Antibody Fv replacements against a Spiribacter halobius zinc-binding domain-containing protein

The target is the zinc-binding domain-containing protein from Spiribacter halobius: MQPYCPLPSRQLLARRLANGKYIFGPDGLEKRCCGCEEYWPADTEFWFAVPSAADGLQSMCKACYAERYSARREVA

The starting Fv, with heavy (HC) and light (LC) chains each numbered sequentially: VH: DVQLKQSGPGLVQPSQSLSITCTVSGFSLTSYFVHWVRQSPGKGLEWLGVIGRKRRTTYNAAFISRLTISKDNSKSQVFFKMNSLQANDTGIYYCGRTDENFSLAYWGQGTSVTVSS VL: DIQMTQTTSSLSASLGDRVTISCRASQDLFEVVNWYQQKPDGTVKLLIYYASTLQSGVPSRFSGSGSGTDYSLTISNLEQEDIATYFCQQKVSYPPTFGGGTKLEIK

Predicted starting complex, target first:
Amino acid sequence: MQPYCPLPSRQLLARRLANGKYIFGPDGLEKRCCGCEEYWPADTEFWFAVPSAADGLQSMCKACYAERYSARREVA
Amino acid sequence: DVQLKQSGPGLVQPSQSLSITCTVSGFSLTSYFVHWVRQSPGKGLEWLGVIGRKRRTTYNAAFISRLTISKDNSKSQVFFKMNSLQANDTGIYYCGRTDENFSLAYWGQGTSVTVSS
Amino acid sequence: DIQMTQTTSSLSASLGDRVTISCRASQDLFEVVNWYQQKPDGTVKLLIYYASTLQSGVPSRFSGSGSGTDYSLTISNLEQEDIATYFCQQKVSYPPTFGGGTKLEIK
Repeated sequence: MQPYCPLPSRQLLARRLANGKYIFGPDGLEKRCCGCEEYWPADTEFWFAVPSAADGLQSMCKACYAERYSARREVA
Repeated sequence: DVQLKQSGPGLVQPSQSLSITCTVSGFSLTSYFVHWVRQSPGKGLEWLGVIGRKRRTTYNAAFISRLTISKDNSKSQVFFKMNSLQANDTGIYYCGRTDENFSLAYWGQGTSVTVSS
Repeated sequence: DIQMTQTTSSLSASLGDRVTISCRASQDLFEVVNWYQQKPDGTVKLLIYYASTLQSGVPSRFSGSGSGTDYSLTISNLEQEDIATYFCQQKVSYPPTFGGGTKLEIK
């Protein structure tokens, strides 16, 4: 069972290809991070799983998420 | 009023470099992507590359070894530099801005480039 | 790279006519297709995005349609200002690619 990275519906894929949140890269579908704006493979290697999200993935890549967490800790 | 104004036409000798400045107004370079596209008699319209809001660049693989795109946000300028020009690089070079739909809705006037000896 | 083919490179029509310009892709584009107009002076303008959505400020005589690999631009009631070359474009994959263009002339 692949619990956290379902394939996007055709409607979601088309919408996100149209608005630039997705692109097809050399190895398949890539997602653009809302933080760094880089495209990474749309899988749980680069994104945390969010089962309730439309594509099952976080909107911020793991690298940007880690930086945000470190910045919050320093403010405390 | 969104405008992209390109530096004037260029005559370039073979193996020399091409530099074009795209000066923008009516928007901030920190808010929009700027693309470069050229048109040549032999190959029509070709996408060359893009510079993002945070300076991330992506290049067409056919040009990546000789193309550099950069920008100065405070001067509202995007810079295009391509090295090692040959005759088949003759054409019209455009800068363009995407809109909220990631489509090239605004184009510069074009820069005519001729590569001749 | 995704190949974008406009089989008609040149088209001649009369004022008031309806013309259709075709574009075929080498793979499914998910309706993510744009159409551009290039005037003889080199001015380039976005007409249609997402296959059928008219860009703001573009006359309603322009329309787009298609799905999968087959797309078209229709110009109804041709006017003199429509003399131009028309290009389709995909942006689903790097590099974004354009069709070869269809030059429209008015008799």

All structures and binding outcomes here are computed predictions, not measurements.

Candidate 1 makes the replacements HC F33I, HC R53Y and LC F30N. It is predicted to be a far worse binder than the starting design, which remains the running best. Beforehand, HC F33 lies against target E37, HC R53 forms a salt bridge with that glutamate, and LC F30 covers target R10, L13, A14, L17 and F24. The variant cannot be placed reliably. Losing the charge pair or putting a small amide on that largely nonpolar patch could each contribute.

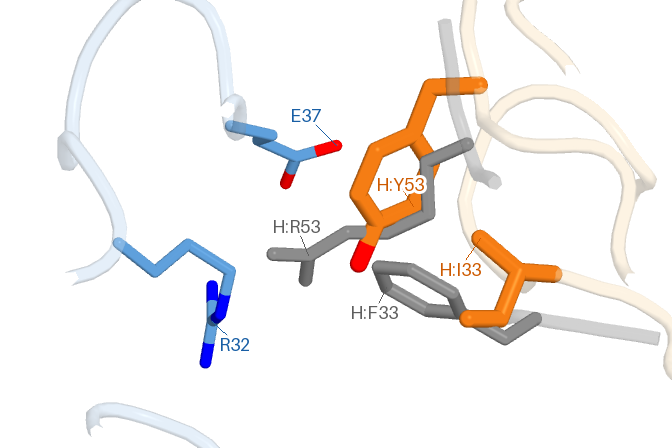
HC R53Y and HC F33I overlaid on the earlier pose, with old side chains gray, new ones orange, and target R32 and E37 blue. Each close-up shows one of several predicted models, with close polar atoms joined by dashes; the text goes by what most predictions agree on, which may be fewer bonds.

Candidate 2 makes HC R53A, HC E100D and LC V92I. Predicted effect on binding: favorable. HC A53 gives up the salt bridge to target E37 but removes a positive charge near target R32, and both HC A53 and HC K54 gain backbone hydrogen bonds to E37. LC I92, one carbon larger than valine, keeps its contact with target L17 and its backbone bond to F24, and now also rests against F24. HC position 100 has no persistent contact before or after. Less repulsion and fuller packing are plausible, unseparated causes. All three replacements carry forward.

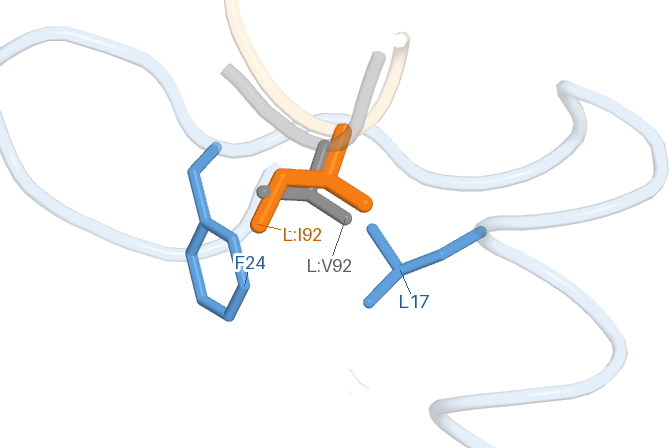
LC V92I beside target L17 and F24.

Candidate 3 makes HC F102L, LC Y50D, LC I92P and LC Y94G. Predicted affinity drops far below the running best. HC L102 still meets target N19 and G20 but misses R32. Removing the LC tyrosines nearly erases their contacts, with target A14 and A18 for LC Y50 and target I23 and Y39 for LC Y94. LC P92 retains the isoleucine's partners, while the HC backbone bonds to target E37 disappear. Reduced aromatic coverage may explain part of the drop.

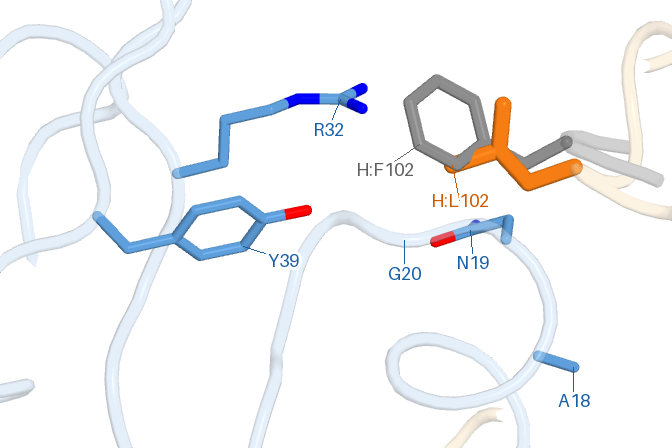
HC F102L with target A18, N19, G20, R32 and Y39.

Candidate 4 makes HC G52K, HC R56V and LC F30S. It is modelled as a far worse binder than the running best, with no dependable binding position. HC G52 only grazes target E37, and a lysine may not fit there. Valine cannot reproduce the salt bridge from HC R56 to target E38, and serine offers little to the helical patch under LC F30.

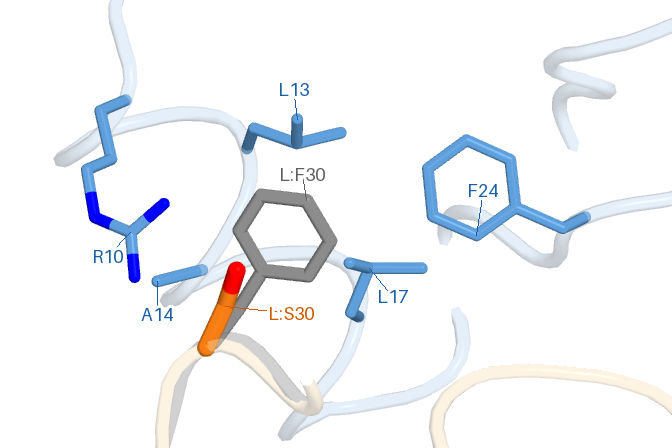
LC F30S overlaid on the earlier pose, with target R10, L13, A14, L17 and F24.

Candidate 5 makes HC G52D, HC F102M, LC I92T and LC S93G. Computed effect: strongly unfavorable. HC D52 brings a negative charge close to target E37, which loses its contact with HC F33 and its backbone bonds from HC A53 and K54, possibly through repulsion. HC M102 reaches only target N19. LC T92 preserves the existing contacts, but LC G93 loses serine's hydrogen bond to the target F24 backbone. A new salt bridge from HC K54 to target E37 and a backbone bond from LC Y94 to target F24 apparently do not compensate.

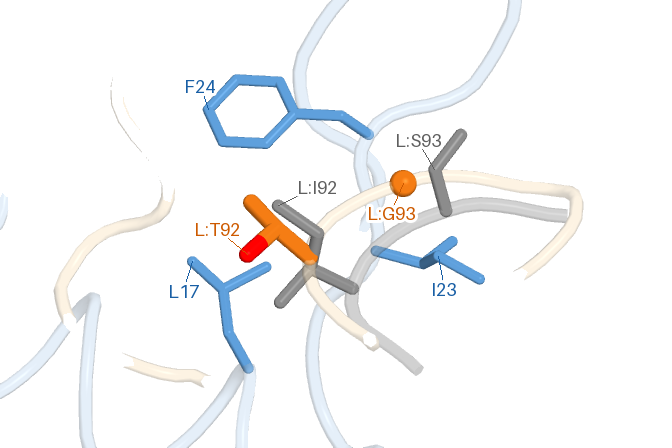
LC I92T and LC S93G beside target L17, I23 and F24.

Candidate 6 makes HC K54D, HC R55V, HC N101Y and LC I92W. Predicted affinity falls steeply, and the complex's geometry becomes uncertain. Two positive side chains near target E37 are removed and an acid is added, probably a poor match for this acidic stretch. Tryptophan may crowd target L17 and F24, where LC I92 fits. HC N101 only brushes target A18 and N19, so its part is unclear.

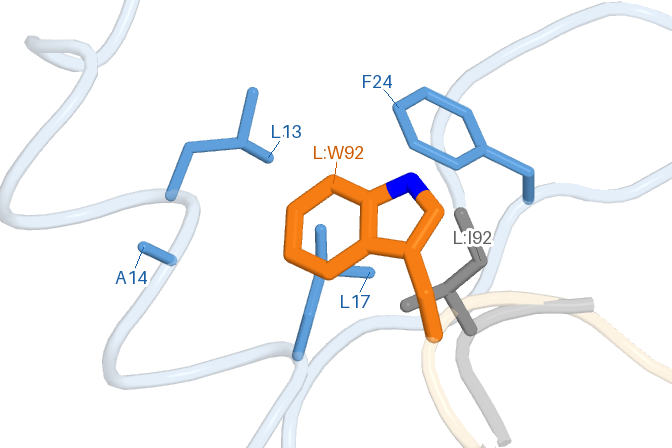
LC I92W overlaid on the earlier pose, with target L13, A14, L17 and F24.

Candidate 7 makes HC N101I, LC F30W and LC I92Y. The variant is expected to bind far worse than the running best, and its placement is unreliable. LC F30 and LC I92 share target L17 and F24, so enlarging both may overfill one site. The replacement at the lightly engaged HC N101 cannot be judged separately.

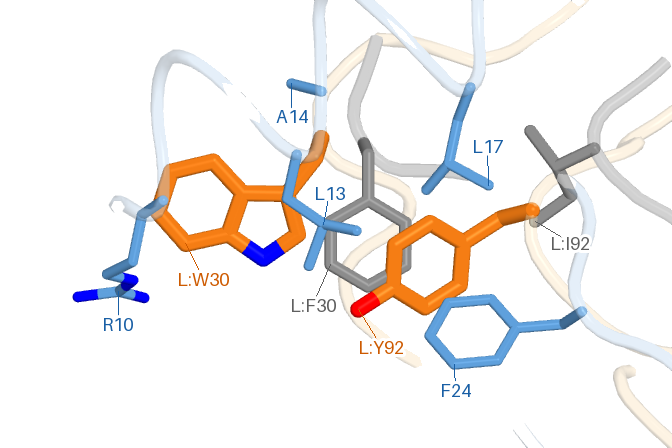
LC F30W and LC I92Y with target R10, L13, A14, L17 and F24.

Candidate 8 makes HC F102I, LC I92P, LC S93T and LC Y94D. Predicted effect: strongly unfavorable. HC I102 keeps target N19 but loses G20 and R32. LC P92 holds its backbone bond to target F24 without the accompanying packing, and LC T93 trades a hydrogen bond for packing there. LC D94 retains target I23 and gains a backbone bond to F24, but loses Y39. The bond from HC A53 to target E37 and the packing of LC K91 against target A18 also go, suggesting an accumulation of losses.

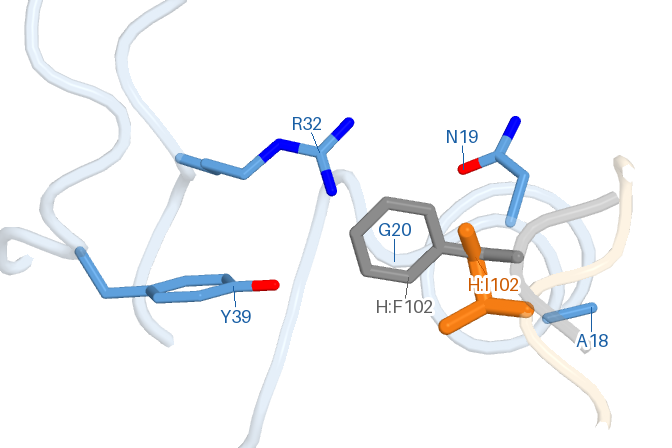
HC F102I with target A18, N19, G20, R32 and Y39.

Candidate 9 makes HC F102Y, LC F30Q and LC Y50F. Predicted affinity goes down sharply, leaving no trustworthy pose. HC F102Y adds a hydroxyl near target N19, G20 and R32, and LC Y50F removes one near target A14 and A18. LC F30Q is the larger chemical change and the likelier cause, since it swaps the ring covering target L13 and L17 for a polar amide.

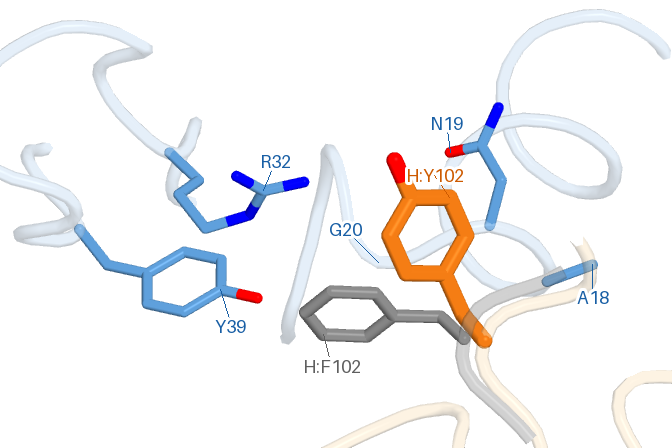
HC F102Y overlaid on the earlier pose, with target A18, N19, G20, R32 and Y39.

Candidate 10 makes HC N101K, LC D28G, LC V32A and LC I92V. It is predicted to be a far worse binder than the running best. LC G28 loses the salt bridge to target R10, LC A32 loses target A18, and LC V92 loses target L17. HC K101 stays peripheral. The Fv shifts, moving the HC A53 backbone bond from target E37 to E38 and HC K54 onto target C36. The shorter LC side chains probably loosen the hold on the helix.

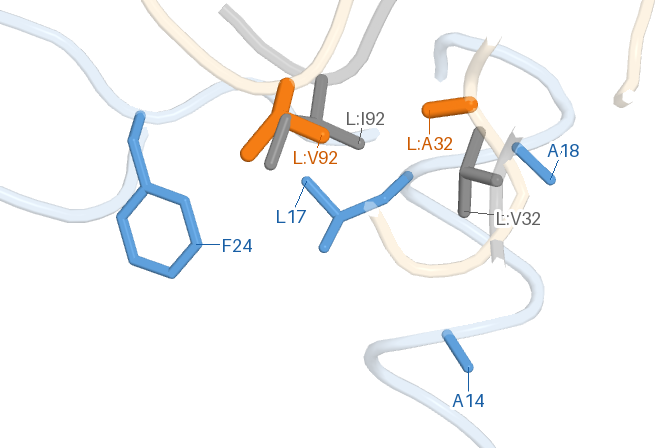
LC I92V and LC V32A beside target A14, L17, A18 and F24.

Candidate 11 makes HC K54R, HC F102L and LC D28N. Modelled effect: strongly unfavorable, with no well-defined complex. Neutral asparagine cannot replace the salt bridge from LC D28 to target R10, which may matter here. HC R54 conserves the charge beside target E37, and HC L102 removes the ring next to target N19, G20 and R32, but their contributions are unresolved.

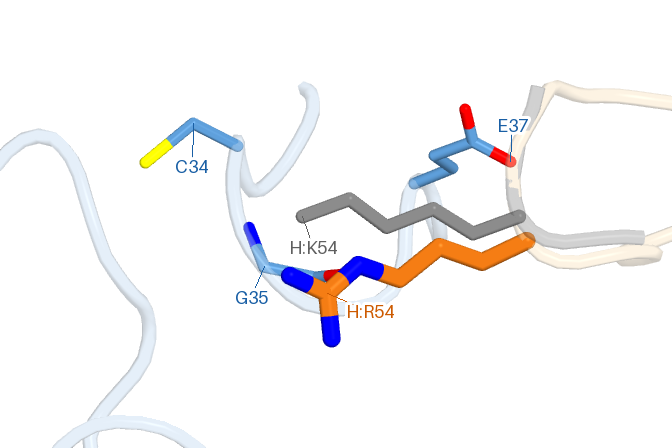
HC K54R overlaid on the earlier pose, with target C34, G35 and E37.

Candidate 12 makes HC A53H, HC R56H and LC I92M. Predicted affinity falls a long way, and the new contacts cannot be read with confidence. A ring at HC position 53 may obstruct the backbone approach to target E37. Mostly neutral histidine is also a poor substitute for HC R56 opposite target E38, and flexible methionine may fit target L17 and F24 less snugly than isoleucine.

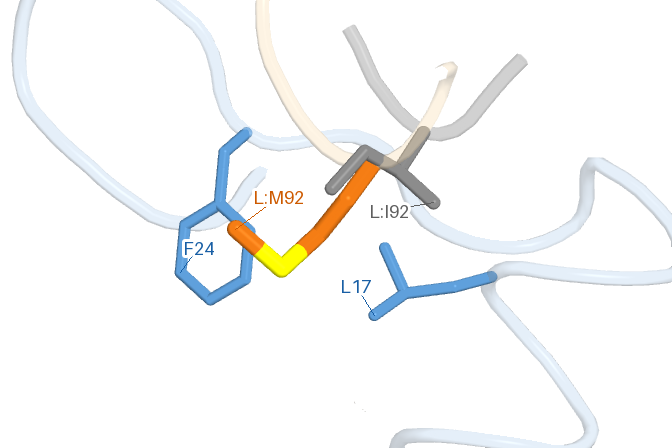
LC I92M beside target L17 and F24.

Candidate 13 makes LC V32I, LC K91I and LC I92F. It is computed to bind far worse than the running best and finds no convincing position. LC I91 has no side-chain donor to replace lysine's hydrogen bond to the target A18 backbone. The other replacements both add bulk around target L17, which may cause crowding.

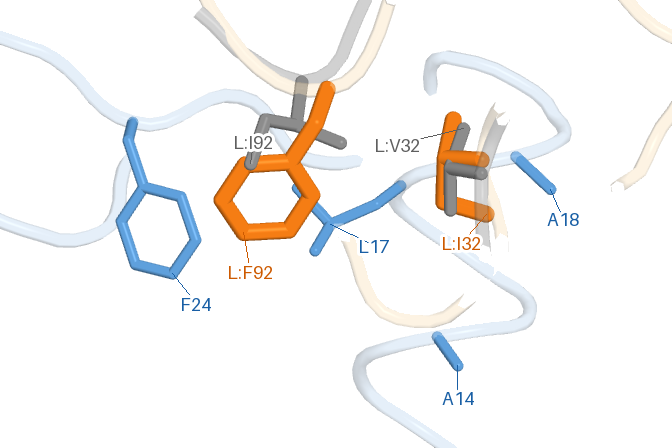
LC I92F and LC V32I overlaid on the earlier pose, with target A14, L17, A18 and F24.

Candidate 14 makes HC K54R, HC F102Q, LC K91R and LC P96W. Predicted effect: favorable. LC R91, with more hydrogen-bond donors than lysine, binds the backbone of target L17 as well as A18. HC R54 lies against target C36 and E38 instead of E37, and HC A53, R54 and R55 all make backbone bonds to target E38. HC F33 gains target Y39. HC Q102 keeps only target G20, and LC W96 just skims target I23, where proline had no lasting contact.

The predicted gain comes despite HC R56 losing its salt bridge to target E38 and LC F30 losing target F24. The reorganized hydrogen bonding may be responsible, but no replacement is isolated, and HC K54R also appears in the much poorer candidate 11. All four carry forward.

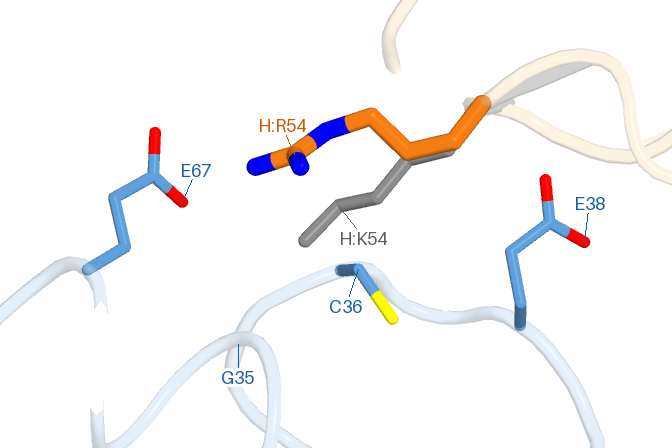
HC K54R with the old binder overlaid on the new pose, beside target G35, C36, E38 and E67.

Candidate 15 makes HC F33W, HC A53Y, HC D100N and LC F30D. Predicted affinity drops far below the new running best, and the binding mode is unresolved. Larger rings may crowd target R32, E37 and Y39 around HC F33 and disrupt the HC A53 backbone bond to target E38. LC D30 puts a charge against the largely nonpolar helix face. Asparagine could in principle keep the backbone bond from HC D100 to target R32, so its role is unclear.

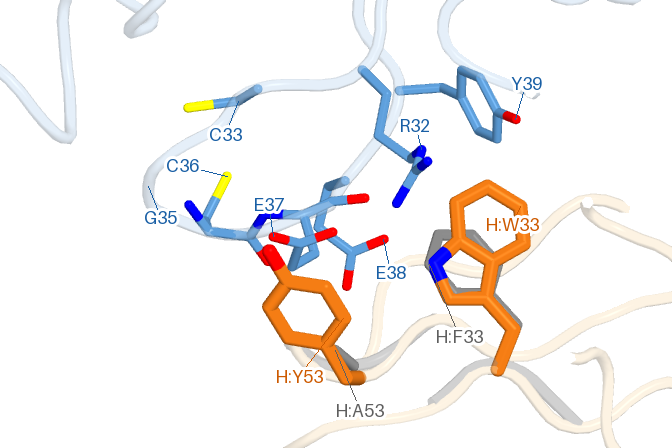
HC F33W and HC A53Y overlaid on the earlier pose, with target R32, C33, G35, C36, E37, E38 and Y39.

The overall best is candidate 14, which has a confidently modelled interface and is predicted to bind far better than the start. It carries HC R53A, K54R, E100D and F102Q, with LC K91R, V92I and P96W: VH: DVQLKQSGPGLVQPSQSLSITCTVSGFSLTSYFVHWVRQSPGKGLEWLGVIGARRRTTYNAAFISRLTISKDNSKSQVFFKMNSLQANDTGIYYCGRTDDNQSLAYWGQGTSVTVSS VL: DIQMTQTTSSLSASLGDRVTISCRASQDLFEVVNWYQQKPDGTVKLLIYYASTLQSGVPSRFSGSGSGTDYSLTISNLEQEDIATYFCQQRISYPWTFGGGTKLEIK

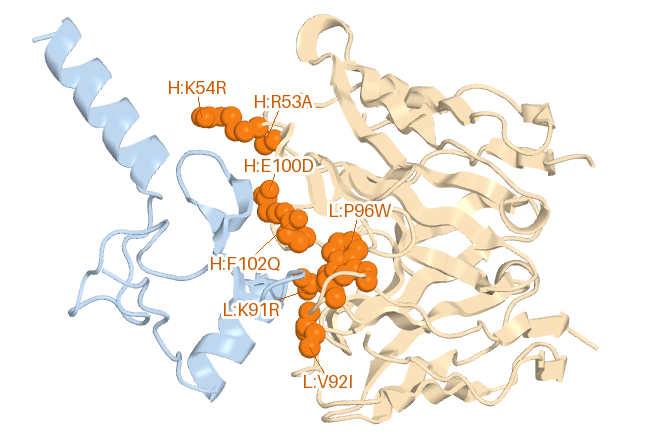
The final complex, with the target pale blue, the binder pale orange, and side chains that differ from the start as orange spheres.

Because the replacements come in groups, preferences at single positions are inferences. On the target helix, the predictions favor an acid at LC 28 opposite target R10, phenylalanine at LC 30 over target L13, A14 and L17, and LC V32 and Y50 around target A18. They favor a long donor, here arginine, at LC 91 for the target L17 and A18 backbone. A compact isoleucine at LC 92, followed by LC S93 and Y94, suits the target strand at I23 and F24.

Across the interface, the predictions favor HC F33 against target R32, E37 and Y39, and small residues at HC 52 and 53 in a loop whose backbone binds target E38. The best design has arginines at HC 54 to 56, with HC R56 pairing with target E30 and resting against E38 and W40. HC 102 need not be aromatic, as glutamine serves beside target G20. The predictions disfavor combinations that replace LC F30, put aromatics or methionine at LC 92, place rings at HC 53, add acids near target E37, or remove the charge of LC D28 or HC R56.